Variants of a minibinder against a Streptomyces aminotransferase domain

The target is an aminotransferase class I/class II large domain-containing protein from Streptomyces.

Target sequence: MAAPGDQPLLLALIAAHGGDVLMPRPSPATWMPQARLLGRPAYQVPTPAECGGVPDPYALLETVRRVRAEGGRPKLLVLSVADDPTATVAPPELVREACEAAVGEGMHIISDETWRDTVHRPRDTVLLSPAEMCPDDVTVISDLCGAFTPAAWPVAVARFPETARGAVRRARTLDILTALGALVASPARARRRPRPR

Starting minibinder sequence: MKRYSFNFDGVEATAYFDADGNLIVFMVSPNGELLVFQVPPDAARRLSSGSDDPDEVAEAPSREAYRRMMRYVRAQQ

Folding the sequences together gives this model.
Amino acid sequence: MAAPGDQPLLLALIAAHGGDVLMPRPSPATWMPQARLLGRPAYQVPTPAECGGVPDPYALLETVRRVRAEGGRPKLLVLSVADDPTATVAPPELVREACEAAVGEGMHIISDETWRDTVHRPRDTVLLSPAEMCPDDVTVISDLCGAFTPAAWPVAVARFPETARGAVRRARTLDILTALGALVASPARARRRPRPR
Amino acid sequence: MKRYSFNFDGVEATAYFDADGNLIVFMVSPNGELLVFQVPPDAARRLSSGSDDPDEVAEAPSREAYRRMMRYVRAQQ
């Protein structure tokens, strides 16, 4: 079993939501292994480089149809509106169309917005969050790194929909984070890295 | 279950050690956001104050760090 502590928030969010997972191709290398750790089928959707981490709406719908034809249940889309390696921001119309397509197919969206505030952009450039388009169907995550915490601790934040379903999803995620502690704590306690000699 | 609890100005936080010895700390902020911190092993020992008691409340990260985190989180709203 892999070490789930590397991305505990995203792993718990995926686990709290049933069904199969869709993500862009390419996507961050850490995303696919988390779905695999949970035994969840995961599929990648072609995503042109100029679109950041937001898949093409037509390719998204085609992938959903293909997955269903194979007996899958595509229920969760993970995406990002700003891509770290390229500093690319997805055009607002693309975000809108992709979000409408995913929500129209009954999917929940996890929007990774880690790079949103770090992408340099002119003040006239609009960055559209999926949460602004479909607030009831989007959970926003961000990794907050560096100077905001003592010793530069990695920290992640999730913002859930302000609905009864969002509160239930948050409660499930908390339960799973607690359960992850039970799964990984037992052997790790032996001073984890004892000094050899 | 080896789980630790502590409190930031009335906000309850839960913690556990992961397989690599990091202390994973999570809490729900007053505005409903879920925060998950990954505290490196050296800092995790300081935060736990060396206690072996699984039910003993560990000391939270510094109040200044907490205030910075909450200011940042609120500014994102």
């Amino acid at each position: 079993m892999a070490a789930p502590g590397d991305q505990p928030l995203l792993l718990a969010l995926i686990a709290a939501h049933g069904g199969d997972v869709l993500m862009p191709r390419p996507s961050p290398a850490t995303w696919m292994p988390q779905a695999r750790l949970l035994g969840r089928p995961a599929y990648q959707v072609p995503t042109p480089a100029e679109c950041g981490g937001v898949p093409d709406p037509y390719a998204l719908l085609e992938t959903v149809r293909r997955v269903r034809a194979e007996g899958g249940r595509p229920k969760l889309l993970v995406l990002s509106v700003a891509d770290d390696p390229t500093a690319t921001v997805a055009p607002p119309e693309l975000v809108r169309e992709a979000c409408e397509a995913a929500v129209g197919e009954g999917m929940h969206i996890i929007s990774d917005e880690t790079w949103r505030d770090t992408v340099h952009r002119p003040r006239d450039t609009v960055l559209l969050s999926p949460a602004e388009m479909c607030p009831d169907d989007v959970t926003v995550i961000s990794d907050l790194c560096g100077a905001f915490t003592p010793a530069a601790w990695p920290v992640a934040v999730a913002r859930f929909p302000e609905t009864a379903r969002g509160a239930v999803r948050r409660a499930r995620t908390l339960d799973i984070l607690t359960a992850l502690g039970a799964l990984v704590a037992s052997p790790a306690r032996a001073r984890r890295r004892p000094r050899p000699r | 279950m080896k789980r630790y609890s502590f409190n930031f100005d009335g906000v309850e936080a839960t913690a556990y050690f992961d397989a690599d010895g990091n202390l994973i700390v999570f809490m729900v902020s007053p505005n409903g956001e879920l925060l998950v911190f990954q505290v490196p092993p050296d800092a995790a020992r300081r935060l736990s104050s060396g206690s072996d008691d699984p039910d003993e409340v560990a000391e939270a990260p510094s109040r200044e760090a907490y205030r910075r985190m909450m200011r940042y989180v609120r500014a994102q709203q």

All structures and effects on binding here are computational predictions, not measurements.

The first design changes binder leucine 34 to tyrosine, and in silico it looks like a large downgrade. Leu34 nestles among the target's Leu9, Phe160, Thr173, Leu174 and Leu177, while its backbone hydrogen bonds to that of Ala158. The variant cannot be placed reliably on the target, probably because a bulky, hydroxyl-tipped ring does not fit this mostly nonpolar pocket. The starting design remains the parent sequence.

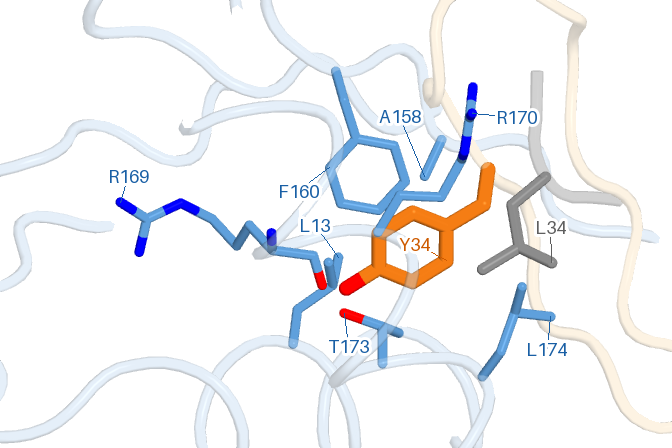
Leucine 34 (gray) to tyrosine (orange), overlaid on the parent structure, with target residues including Phe160, Thr173 and Leu174 in blue. Here and below, any dashes link polar atoms that lie close in one sampled model; the text follows the consensus of the predictions, so the two can differ.

Predicted affinity improves after mutating binder arginine 3 to isoleucine. In this loop, Arg3 lies against target Thr178, whereas Ile3 meets Gly181. The binder also shifts, bringing its Arg68 against target Trp153. A compact nonpolar side chain may suit this target helix better than a long charged one, though the shift could also contribute. Ile3 joins the parent sequence.

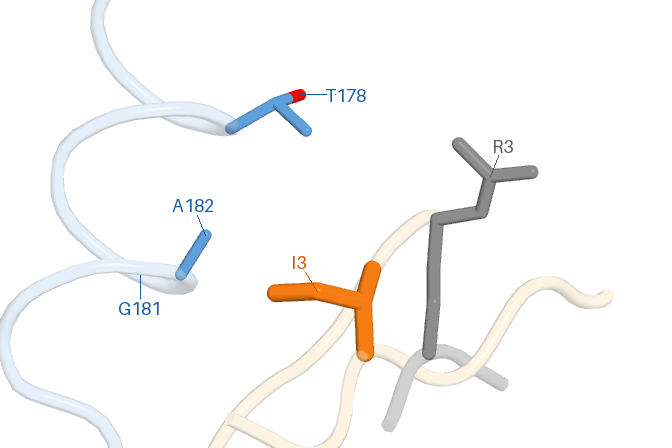
Arginine 3 to isoleucine, with target Thr178, Gly181 and Ala182.

With binder threonine 14 changed to glutamine, modelled binding moves neither up nor down. Thr14, on the second strand, only grazes target Thr178, and the longer glutamine hydrogen bonds to it. The binder shifts so that Ile3 also reaches Thr178, but Val36 and Arg68 leave target Pro8 and Trp153, respectively. The gains and losses may cancel, and Thr14 stays.

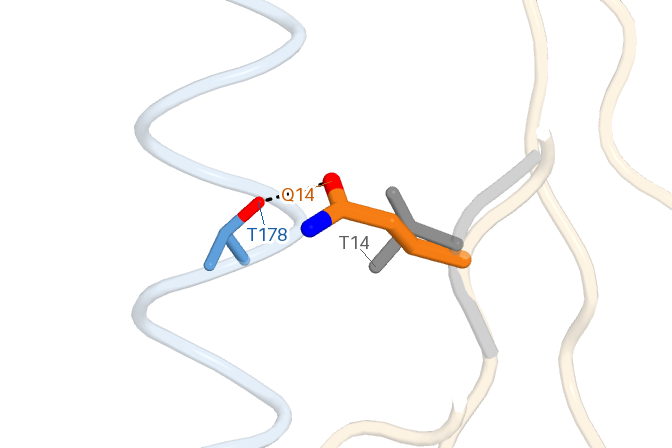
Threonine 14 to glutamine, with target Thr178.

Changing binder methionine 1 to glycine gives higher predicted affinity than the parent sequence. Met1 only brushes target Ala182 and Ala185, while Gly1 makes backbone hydrogen bonds with Gly181, Ala182 and Val184. Binder Ile3 also settles against target Thr178. Removing the side chain seems to let the end of the chain approach closely enough to bond. Gly1 is carried forward.

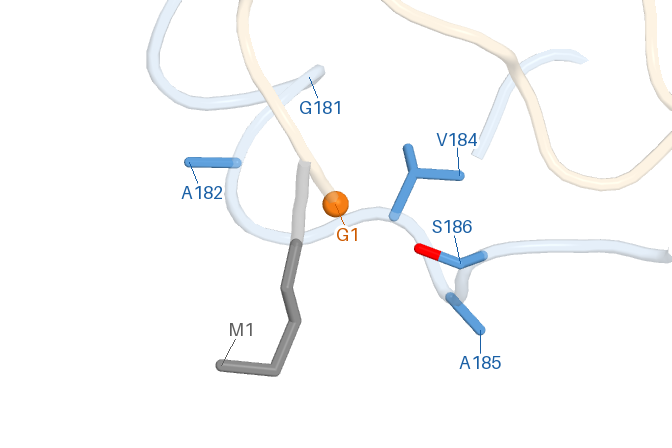
Methionine 1 to glycine, with target Gly181, Ala182, Val184 and Ala185.

Following mutation of binder proline 61 to valine, the complex shows greatly improved binding in the prediction. In the parent sequence, Pro61 has no lasting target contact, and Val61 only skims target Trp153, too little to explain the gain. Elsewhere, binder Tyr16 meets target Val184, Ile24 meets Pro8, and the Val36 backbone bonds to Gln7, while binder Met69 leaves Trp153. Proline constrains the backbone, so replacing it in the second helix may let the whole binder seat better. Val61 is kept.

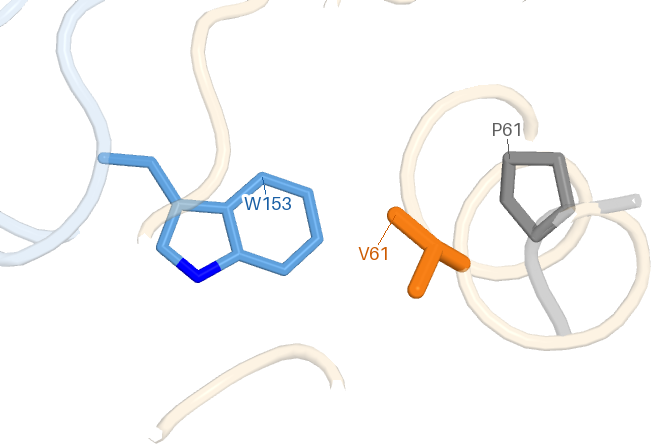
Proline 61 to valine, with target Trp153.

Checked in silico, binder proline 41 to alanine looks like a wash. Neither residue makes steady contact with the target from this spot in the first helix, so removing a proline is no general recipe. The parent sequence keeps Pro41.

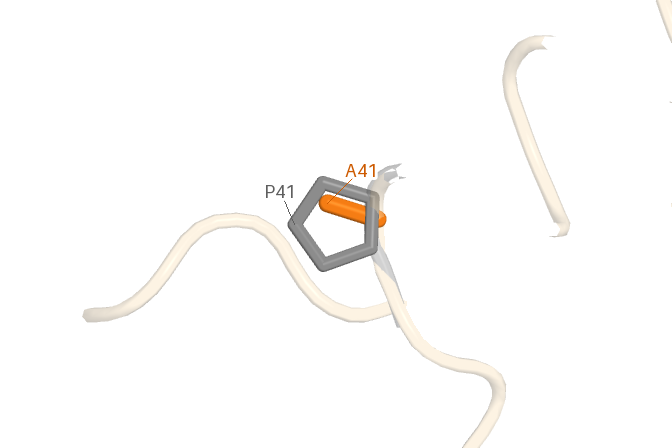
Proline 41 to alanine, with no target residue near enough to draw.

Expected affinity is about the same after binder isoleucine 24 to valine. Ile24, on the third strand, rests on target Pro8, which the shorter valine no longer holds. Binder Phe37 meanwhile gains contact with target Phe148, so the loss may be either minor or offset. Ile24 stays.

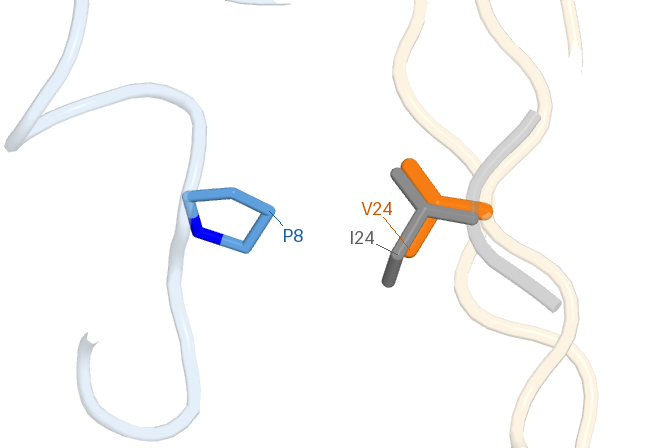
Isoleucine 24 to valine, with target Pro8.

According to the model, binder alanine 75 to phenylalanine leaves binding level. Ala75, in the second helix, has no stable partner, whereas the ring reaches target Phe148. Binder Pro40 also gains target Ala152, but Val36 stops resting against Gln7. The added aromatic contact brings no net benefit and is not kept.

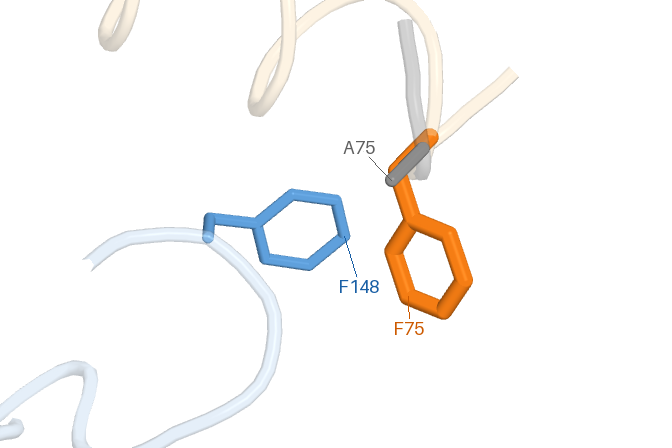
Alanine 75 to phenylalanine, with target Phe148.

The design with binder tyrosine 72 changed to phenylalanine matches the parent sequence in predicted affinity. Both rings lie against target Leu144 and Phe148, and phenylalanine adds Val157. The hydroxyl appears dispensable on this nonpolar patch, but Tyr72 is retained.

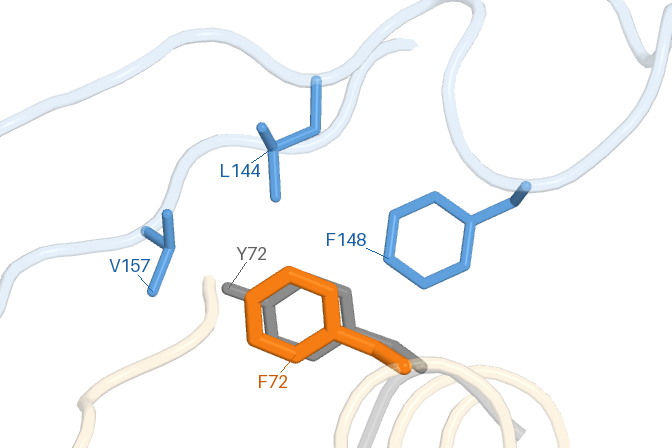
Tyrosine 72 to phenylalanine, with target Leu144, Phe148 and Val157.

After binder glutamine 38 to methionine, the modelled complex binds much as before. Methionine gives up a hydrogen bond to the backbone of target Gly5, but keeps both the packing and the backbone bond with Pro154. This suggests that the side-chain bond adds little to the grip of the fourth strand. Gln38 stays.

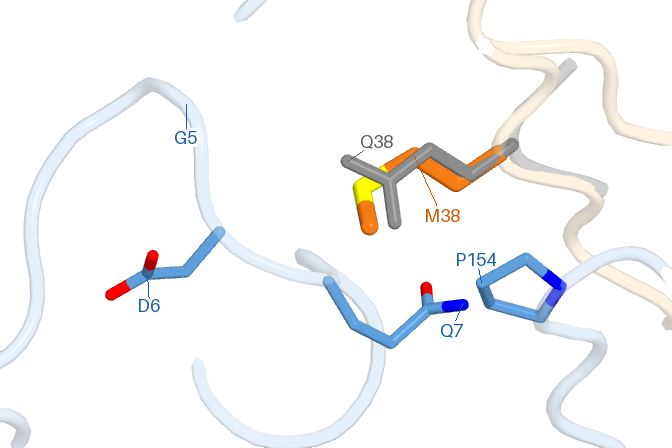
Glutamine 38 to methionine, with target Gly5, Gln7 and Pro154.

In silico, binder phenylalanine 37 to glutamine looks neutral. Phe37 presses on target Trp153 and Val155, while glutamine keeps Val155 and hydrogen bonds to Trp153. Binder Ile24 loses target Pro8, and Val36 loses its bond and packing with Gln7. The new polar contact may compensate, but the mutation is not carried forward.

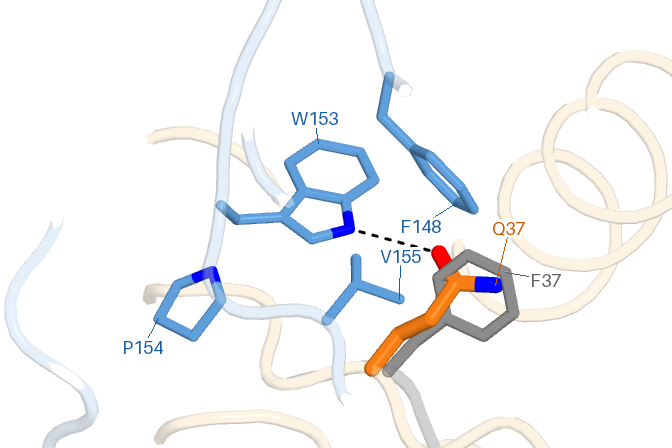
Phenylalanine 37 to glutamine, with target Phe148, Trp153 and Val155.

Predicted affinity falls sharply after binder leucine 34 to arginine. Leucine fills the pocket lined by target Leu9, Phe160, Thr173, Leu174 and Leu177, and with arginine no dependable bound arrangement emerges. Burying a charge there is probably costly, and the similar result with tyrosine suggests that the pocket rejects larger, more polar side chains. Leu34 stays.

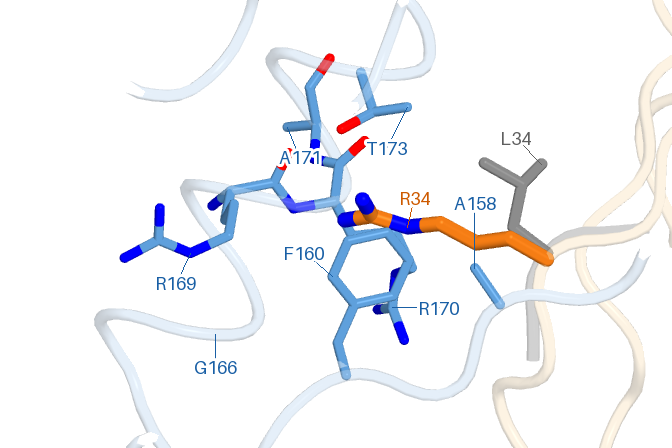
Leucine 34 to arginine, overlaid on the parent structure, with target Phe160, Arg169, Arg170 and Thr173.

Computed binding neither rises nor falls with binder alanine 75 to glutamate. Like alanine, glutamate forms no persistent target contact. Since small, aromatic and charged residues all fare alike, this position seems peripheral. The parent sequence keeps Ala75.

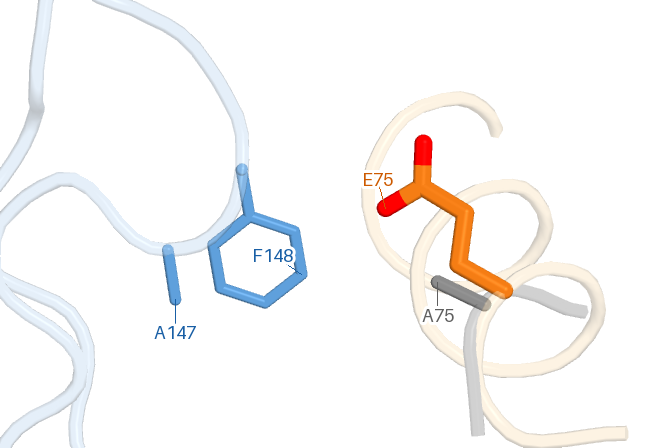
Alanine 75 to glutamate, with target Ala147 and Phe148.

Changing binder arginine 68 to alanine gives predicted affinity on a par with the parent sequence. Arg68 leans on target Trp153, whereas alanine only lightly touches Phe148 and Thr149. Binder Phe37 now meets target Thr149, and binder Arg71 bonds to the backbone of Phe148, which may make up the difference. Arg68 is retained.

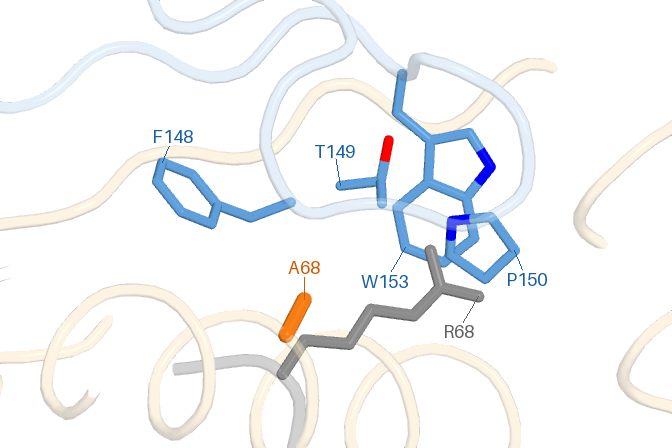
Arginine 68 to alanine, with target Phe148, Thr149 and Trp153.

Following binder glutamine 38 to threonine, the complex shows essentially unchanged binding in the model. Threonine preserves the hydrogen bond to target Gly5 and the contacts with Pro154. Binder Ile24 and Val36 let go of target Pro8 and Gln7, respectively, which suggests that those contacts are dispensable. Gln38 stays.

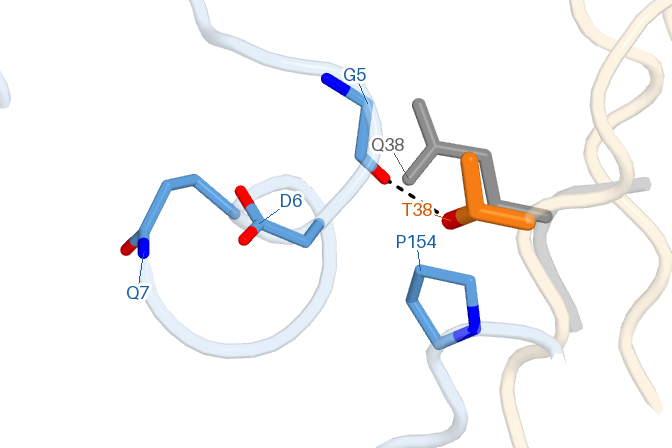
Glutamine 38 to threonine, with target Gly5, Gln7 and Pro154.

Tested in silico, binder alanine 19 to tyrosine looks like an even trade. From its loop, Ala19 grazes target Pro4 and Val184, and tyrosine makes similarly faint contact with Val184 and Ala185. The larger ring apparently finds no pocket to fill, and Ala19 stays.

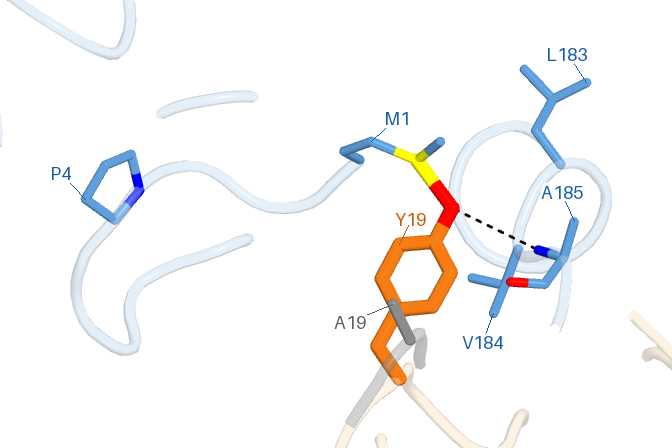
Alanine 19 to tyrosine, with target Pro4, Val184 and Ala185.

The best design overall combines methionine 1 to glycine, arginine 3 to isoleucine and proline 61 to valine. It is predicted to bind far better than the starting design, with a confidently modelled interface.

Final sequence: GKIYSFNFDGVEATAYFDADGNLIVFMVSPNGELLVFQVPPDAARRLSSGSDDPDEVAEAVSREAYRRMMRYVRAQQ

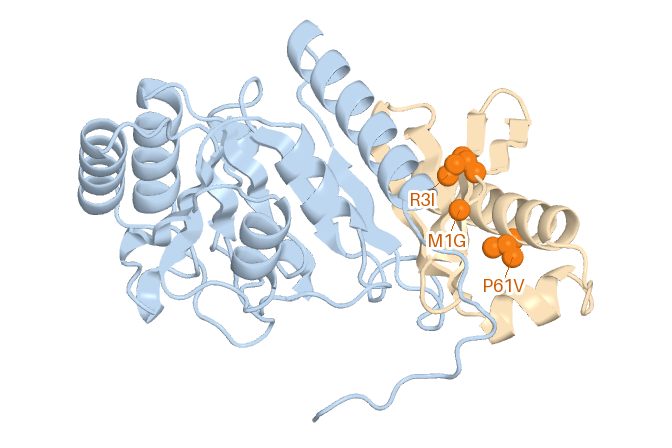
The final complex, with the target in pale blue, the binder in pale orange and the side chains that differ from the start as orange spheres.

The predictions favor a binder whose fourth strand pairs with the target backbone, joining binder Leu34, Val36 and Gln38 to target Ala158, Ala156 and Pro154. Leucine is the best of the residues tried at position 34, while position 37 tolerates glutamine and position 38 tolerates methionine or threonine. Nonpolar contacts flank this strand. Binder Phe26 covers target Leu174 and Leu177, and binder Val39, Pro40, Ala43 and Leu47 gather around target Trp153, although these binder positions are untested. At position 72, either tyrosine or phenylalanine serves against target Leu144 and Phe148.

The predictions also favor glycine at binder position 1, for backbone bonds to target Gly181, Ala182 and Val184, together with isoleucine over arginine at position 3 and valine over proline at position 61. Extra bulk at positions 19 and 75 offers no expected gain. The main thing to avoid is a larger polar or charged side chain at position 34.